# An antibody Fv against a Leptospira helix-turn-helix protein

The target is a DNA-binding helix-turn-helix protein from Leptospira, possibly a single domain of it: MTHIHQVDISIPGESGKWKENMAIKKETIDRAIERRQHCLDTSESDRLLLIDYIREFVDSKRGNQRLLTNASGVPESRISNLIRGTGRPPGIESIVALAKIIQNLHKE

The starting Fv, with heavy (H:) and light (L:) chains each numbered sequentially, is: VH: QVQLKESGPGLVAPSQSLSITCTVSGFSLTDNNVHWVRQPPGKGLEWLGVIYILDNKKYNSALMSRLSINRDNSKSQVFLKLNSLQTDDTAIYYCARTNYKIRITSVYWGQGTLVTVSA VL: DIQMTQSPASLSASVGETVTITCRASENIDDFLAWYQHKQGKSPQLLVYNAASLEEGVPSRFSGSGSGTQFSLKINSLQPEDFGSYYCQHWWGQRYTFGGGTKLEIK

The two are predicted to dock like this:
């Protein structure tokens, strides 16, 4: 679903203030819902993709997990949990940071 | 283009607190870690701590009860605070940034700021 | 925490000589070791990272070697600008301690 149904709560003939306020508020709410729904729809697939990316980097060379810890401060045990799917993994902000670090390291 | 500059109080009395500001330019604190290092007169370099891109911190074990590092990303500033000063806290204080090209090793250093702790 | 033992603490040498400075880690740190030069009145300068990789702009007379717990910095054919202090630093743990330093003085 790419669009949320518009709810028309305009009151004909009343005032531009009410219509303007409801339109701004309605459009702002609709866009916020749309952005949040898109995040929800892609959240798991993006997370799994980034985890695979991090795992490939860690497995490609000894010491790569330690480099990620040095660059991010995320403890090695949390990175291990993330790539193995066990224990307490880092949150999404940390996953994104780790992926960005890997991209920067590849640019060398 | 990458620059770091320390600004500190110069002279501070014992038992007071030290506050030093590292102002950075040419990079974002959300993408780069910042370390603090000091050198007391006639002594070696001493690593003090780091603030990572995710705002988590690690401190020198010997100082962690007195030391805190914080930052304000919008002002491009990193702050060092050291409490309960003694005369042996006299040192040149440096901030430094790491580089991905050299495996996350410190390569960009500030000029340093001398802090003297004296009665 | 990882202790870094650096030796010698002080060294006198003449221009043109070759010197070697050593650093020993209290536990295996693989190749996670850096060397810095620090001249009085200046900021520290990275010379070697990853135990043996030379930083851009550092003269080829500098070389690092070692892995595990034993590391060396070698300076061939000393120049006047090489006198100063040298430090190793590990990047293995999250508390990145320095060695005690080596002061290299002109004889």

All structures and binding outcomes here are predictions, with no affinity measurements behind them.

## The surface from G63 to G73

The first variant combines H:Y52P and L:W91Y. H:Y52 rests against S72 and G73 (residues without a prefix are the target's), while L:W91 makes a backbone hydrogen bond to N70. The variant ranks far lower, and no reliable complex emerges. Proline removes a broad aromatic surface and constrains the backbone, a plausible cause, although the two substitutions cannot be separated.

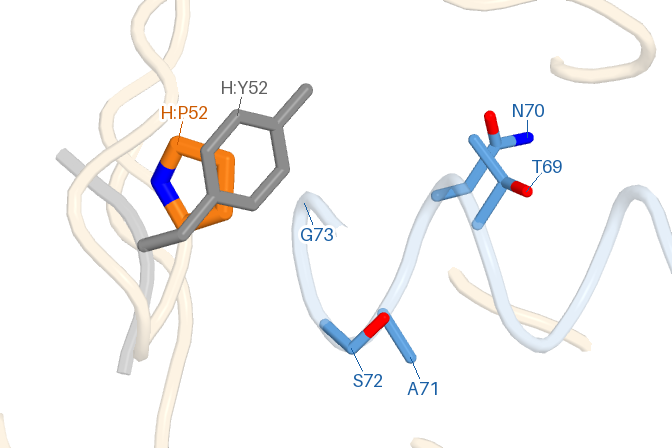
H:Y52P beside T69 to G73, with the old side chain gray, the new one orange and target residues blue. Only one of the repeated predictions is pictured each time, with dashes for its possible hydrogen bonds; some don't hold up in repeat predictions, and the text doesn't count them.

The next makes H:N33D, H:I53L, H:Y100F and H:I104P. H:N33 hydrogen-bonds to the backbone of N70 and A71, H:I53 touches S72, H:Y100 lies against A71, I101 and N104, and H:I104 meets N70. The predicted loss is large, and the binding pose is uncertain. Aspartate cannot donate hydrogen bonds as asparagine does, and proline may distort CDR-H3, so there are several suspects.

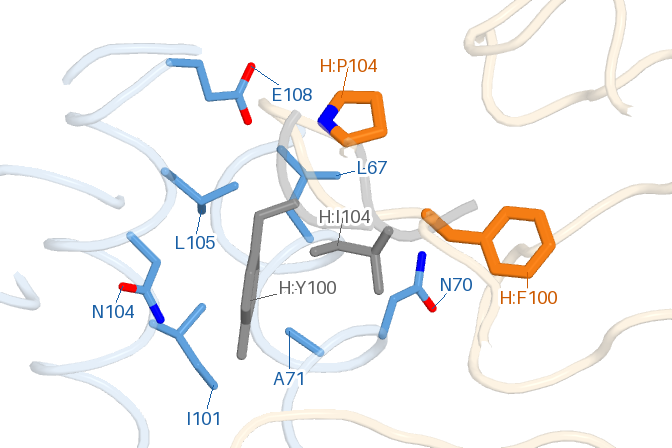
H:Y100F and H:I104P, laid onto the earlier pose, near L67, N70, A71, I101, N104, L105 and E108.

L:F32W enlarges a CDR-L1 ring that contacts G63 and R66. The modelled interaction gets stronger, and this variant becomes the current lead. Tryptophan keeps both contacts and reaches L67, which H:R103 no longer touches. The larger ring probably covers this nonpolar helix surface more fully.

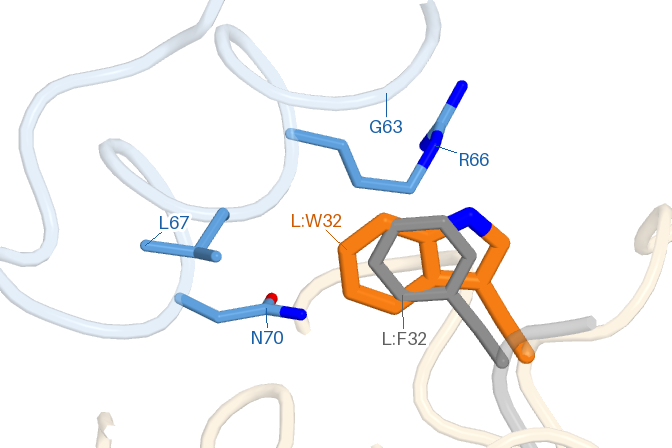
L:F32W beside G63, R66, L67 and N70.

H:N56Q and L:Q94D alter two residues that hydrogen-bond to the G73 backbone; H:N56 also leans on G73, and L:Q94 on T69. The pair underperforms the current lead in silico. H:Q56 still touches G73 but loses the bond, L:D94 makes no lasting contact, and the L:W92 backbone bond to R66 disappears. Bonding to this backbone likely requires a donor of suitable length.

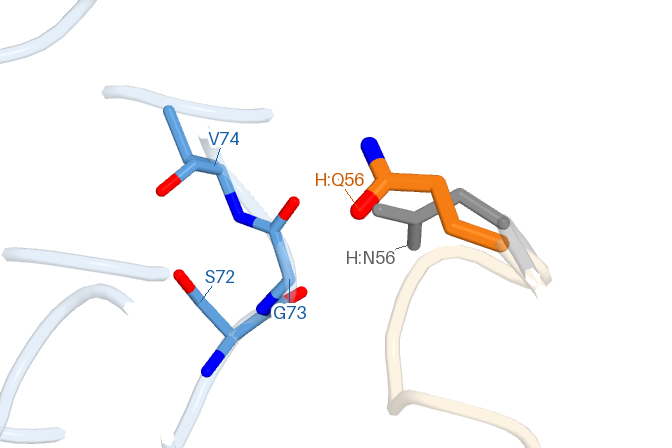
H:N56Q beside S72, G73 and V74.

## CDR-H1, CDR-H2 and the flanking light-chain loops

H:N32Y replaces a CDR-H1 residue that has no steady contact with the target. The calculation disfavors it. The tyrosine finds no partner either. Elsewhere, H:Y100 gains contact with I101, H:I53 leaves S72, and H:R103 moves away from the like-charged K61. These mixed shifts do not clearly explain the result.

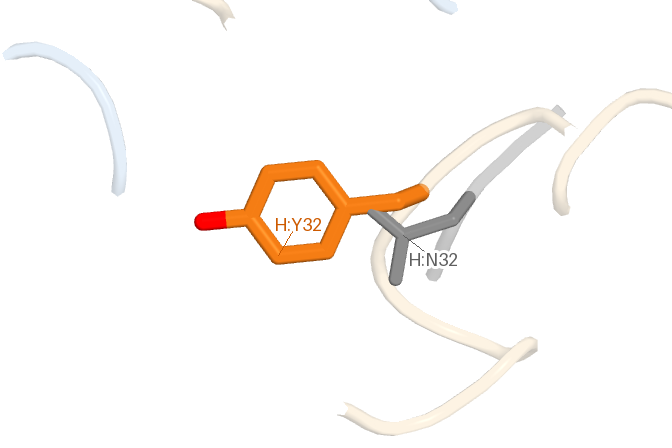
H:N32Y, with no target residue close enough to draw.

L:Q94K changes the glutamine that touches T69 and bonds to the G73 backbone. A large predicted loss follows, with no dependable pose. Lysine can donate hydrogen bonds, but its greater length and positive charge may fit poorly where a neutral amide sat.

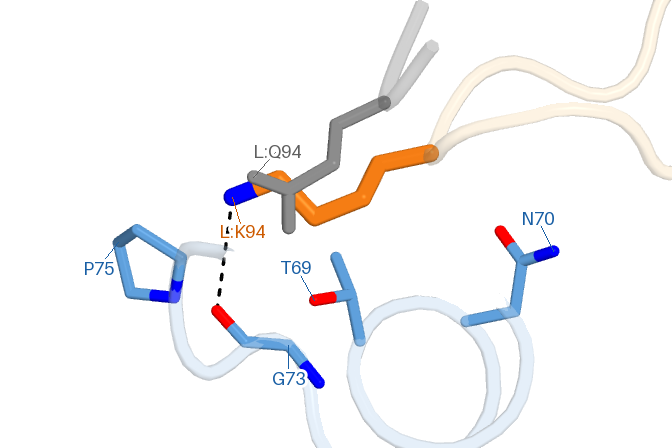
L:Q94K beside T69, N70, G73 and P75.

H:N33D is now paired with H:I53P. In the current lead, H:N33 bonds to the N70 and A71 backbone, and H:I53 touches S72 and I101. This variant ranks far lower and cannot be placed with confidence. Both variants containing H:D33 fare badly, consistent with a need for a donor there, but each also introduces a proline.

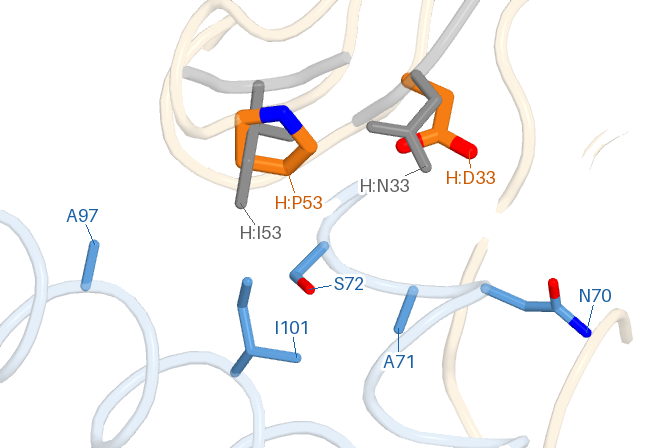
H:I53P and H:N33D near N70, A71, S72, A97 and I101.

H:Y52F and L:W91N revisit the ring against S72 and G73 and the residue whose backbone bonds to N70. The ranking is essentially unchanged, and neither substitution is kept. All these contacts survive, while H:Y100 gains I101 and H:R103 leaves K61. The H:Y52 hydroxyl appears dispensable, and a bond made by the main chain can evidently outlast a much smaller side chain at L:91.

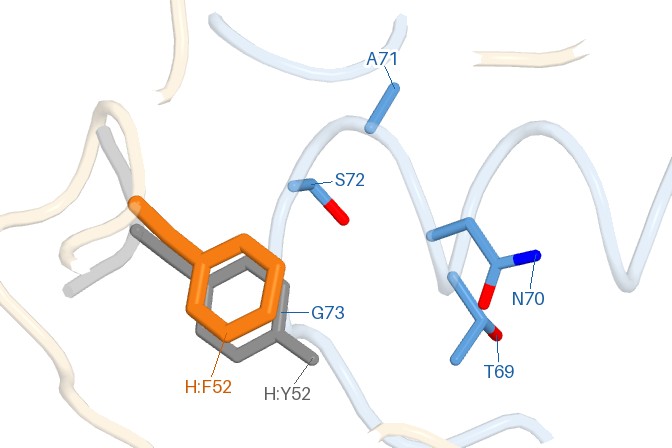
H:Y52F beside T69, N70, A71, S72 and G73.

H:Y52M and H:L54V change that same ring and the leucine lying against S94 and A97. The calculation strongly disfavors the pair and yields no trustworthy complex. Methionine lacks a flat face and valine has less reach than leucine, so either could loosen the fit of CDR-H2.

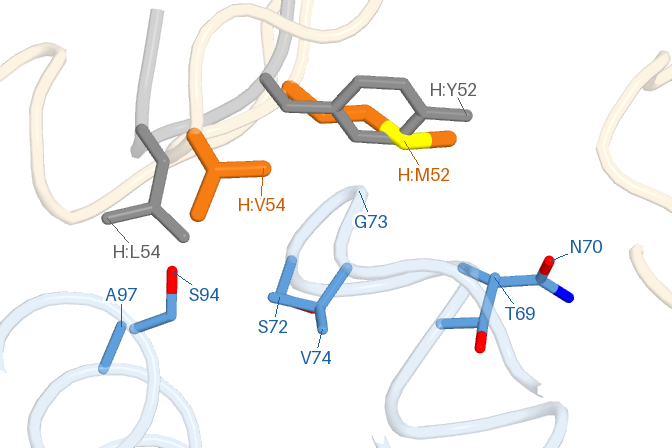
H:L54V and H:Y52M near T69, N70, S72, G73, V74, S94 and A97.

H:I53L reshapes the side chain touching S72 and I101, while L:D30A replaces an aspartate that forms a salt bridge with R62. The modelled interaction gets weaker. H:L53 keeps its neighbors and adds A97, but L:A30 makes no steady contact and L:Q94 loses its G73 bond. The lost polar interactions may outweigh the added nonpolar contact.

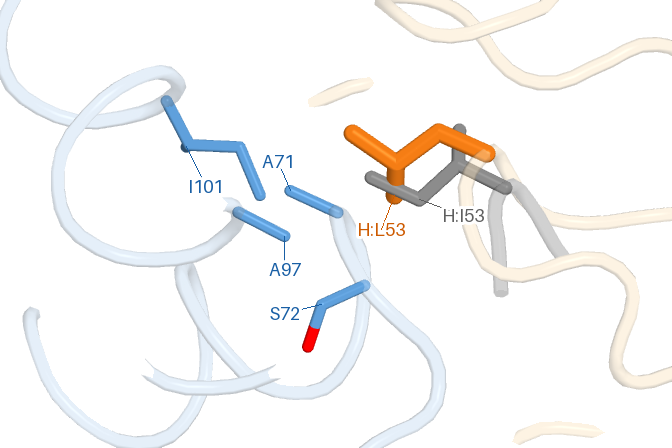
H:I53L beside A71, S72, A97 and I101.

## The A97 to E108 face and its surroundings

Four substitutions seen earlier now come together: H:N32Y, H:I53L, H:Y100F and L:W91N. Beforehand, H:N32 has no steady partner, H:I53 touches S72 and I101, H:Y100 contacts A71, N104 and L105, and L:W91 bonds through its backbone to N70. The combination outperforms the current lead in silico and replaces it.

H:Y32 now lies against N104 and hydrogen-bonds to E108. H:L53 meets A97 and I101, H:F100 adds I101 and a backbone bond to E108, and L:N91 retains the N70 bond. H:T30 and H:D31 gain backbone bonds to K100 and N104, although the bonds from H:N33 to N70 and H:N56 to G73 are lost. The heavy chain seems to settle more closely along this helix. No single substitution can take the credit, and H:Y32, unhelpful alone, apparently needs its new surroundings to reach the target.

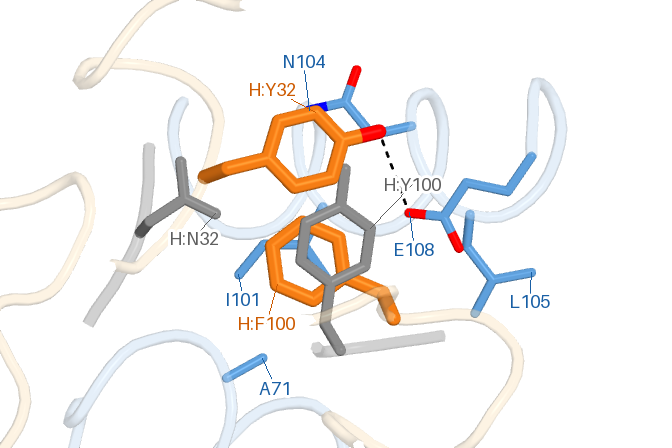
H:Y100F and H:N32Y near A71, I101, N104, L105 and E108.

L:Q94F replaces a glutamine that now bonds to the T69 backbone and touches N70. The result is a predicted loss. Phenylalanine contacts T69 without a hydrogen bond, and L:W32 loses G63. Together with the aspartate and lysine variants, this suggests that the site prefers a neutral polar side chain.

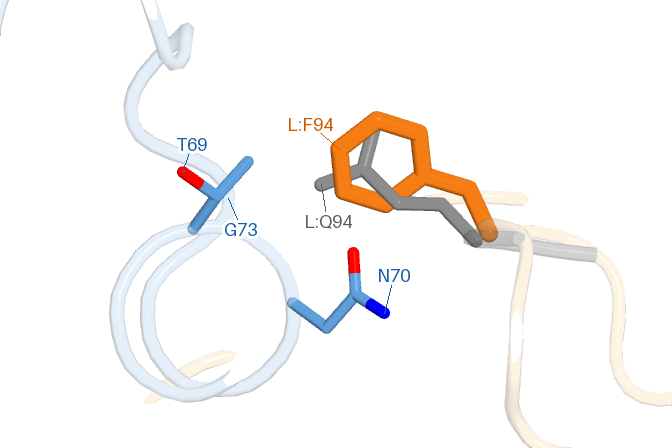
L:Q94F beside T69, N70 and G73.

H:Y52F returns, this time with H:S106A. H:Y52 now covers A71, S72 and G73, while H:S106 has no steady target contact. The variant ranks higher and becomes the current lead. H:F52 keeps the same neighbors, H:A106 makes no lasting contact, and H:N56 regains its G73 backbone bond. A subtle adjustment of the loops could account for the gain, but which substitution drives it is unresolved.

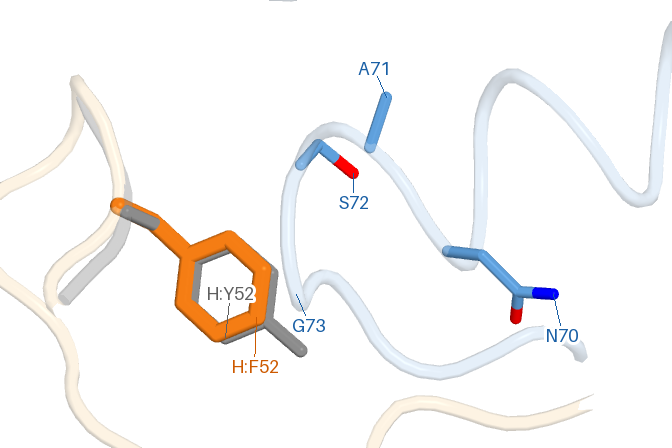
H:Y52F beside N70, A71, S72 and G73.

H:L53F puts a ring in place of the leucine nestled against A97, K100 and I101. The predicted loss is large, and no convincing pose remains. A rigid aromatic side chain may be hard to accommodate against this helix.

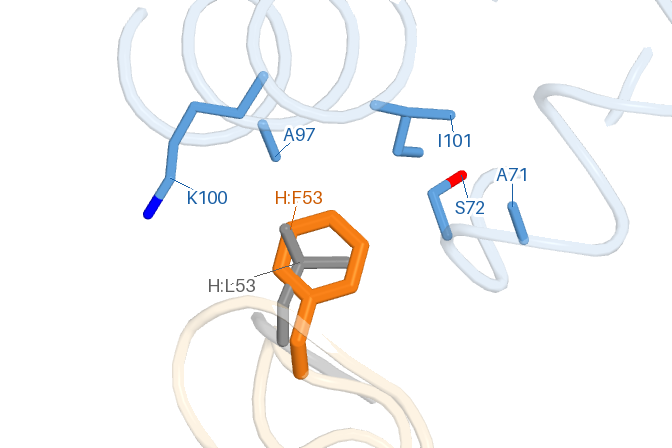
H:L53F beside A71, S72, A97, K100 and I101.

H:L53W changes the same leucine, alongside H:Y32R at the tyrosine that touches N104 and bonds to E108. The modelled interaction gets much weaker. H:W53 still touches A97, K100 and I101, and H:R32 forms a salt bridge with E108 but leaves N104. The backbone bonds of H:T30 and H:D31 vanish, as does the contact of H:L54 with E93. Added bulk may hold the loops away from the helix, at a cost the new salt bridge does not repay.

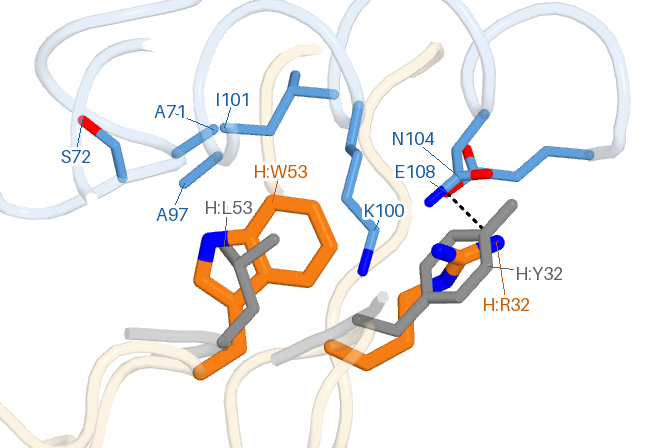
H:L53W and H:Y32R near A71, S72, A97, K100, I101, N104 and E108.

## The light-chain edge and the aromatic contacts

L:S53N changes a CDR-L2 residue with no steady target contact. The ranking holds about level, and the current lead stays. Asparagine also finds no partner, as expected for a position outside the interface.

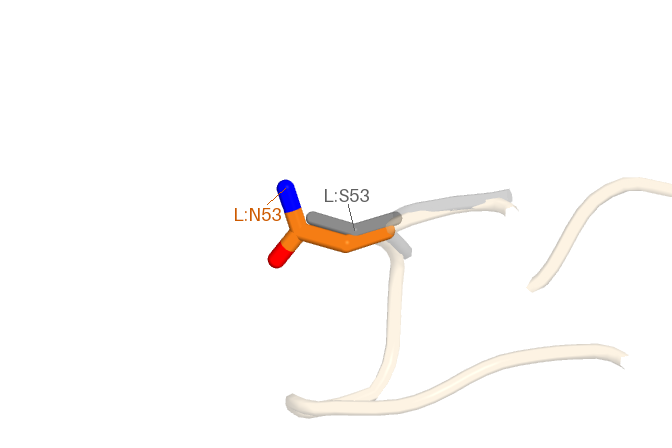
L:S53N, with no target residue near enough to show.

H:F52Y, H:L53I, H:F100Y and L:W32F restore four starting residues. In the current lead, H:F52 covers A71 to G73, H:L53 touches A97, K100 and I101, H:F100 spans A71, I101, N104 and L105 and bonds to E108, and L:W32 meets R66 and L67. The variant underperforms by a wide margin in silico.

Both tyrosines keep the existing contacts, but H:I53 loses K100 and L:F32 loses L67. H:Y32 leaves N104, the H:N56 bond to G73 and the L:W92 bond to R66 disappear, and H:R103 again approaches K61. Several small losses of fit probably add up; among these four positions, only L:32 has been tested with this exchange alone.

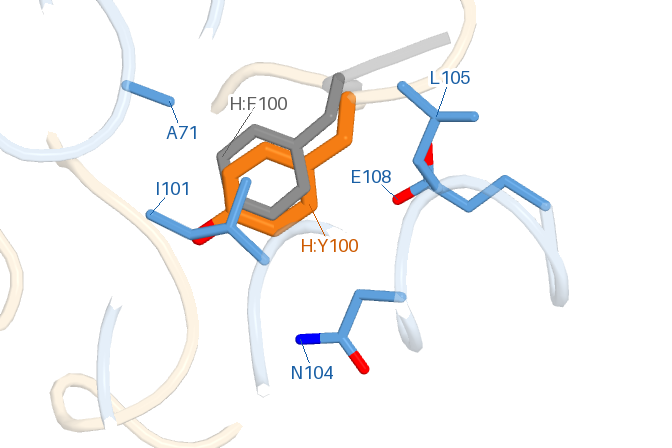
H:F100Y beside A71, I101, N104, L105 and E108.

## What the target asks of a binder

The best design overall is the lead established by H:Y52F and H:S106A, which also carries H:N32Y, H:I53L, H:Y100F, L:F32W and L:W91N. It ranks far above the start, with a confidently predicted interface.

Its sequence is: VH: QVQLKESGPGLVAPSQSLSITCTVSGFSLTDYNVHWVRQPPGKGLEWLGVIFLLDNKKYNSALMSRLSINRDNSKSQVFLKLNSLQTDDTAIYYCARTNFKIRITAVYWGQGTLVTVSA VL: DIQMTQSPASLSASVGETVTITCRASENIDDWLAWYQHKQGKSPQLLVYNAASLEEGVPSRFSGSGSGTQFSLKINSLQPEDFGSYYCQHNWGQRYTFGGGTKLEIK

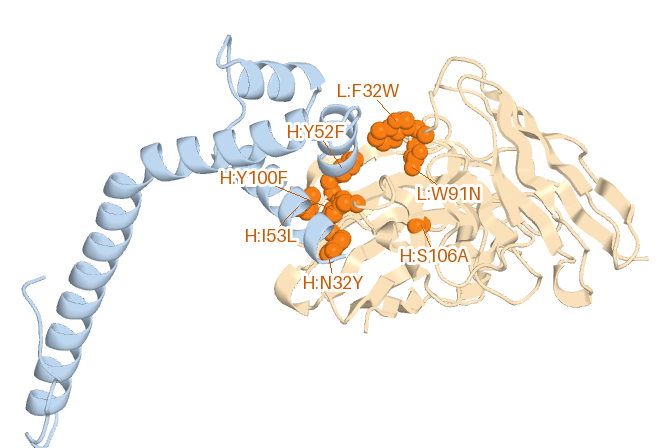
The final complex, with the target pale blue, the binder pale orange and side chains that differ from the start as orange spheres.

The predictions favor nonpolar coverage of two helical surfaces. L:W32 covers R66 and L67, the one gain traced to a single substitution. On the other side, H:L53 and H:L54 line the helix from E93 to I101, and H:F100 joins A71 to I101, N104 and L105. Polar contacts border this patch: H:D31 pairs with K100, and H:Y32 reaches E108, though only in combination with other substitutions.

Between these surfaces, the calculation favors an aromatic ring at H:52 over A71 to G73, with neutral amides at H:33, H:56 and L:94 bonding to the target backbone. L:91 and L:92 hold N70 and R66 through their own backbones, and L:91 tolerates a small side chain.

The predictions argue against aromatic bulk at H:53 and against charged residues or phenylalanine at L:94. Prolines in the contact loops, aspartate at H:33 and removal of L:D30 also appear only in disfavored variants, although none was tested alone.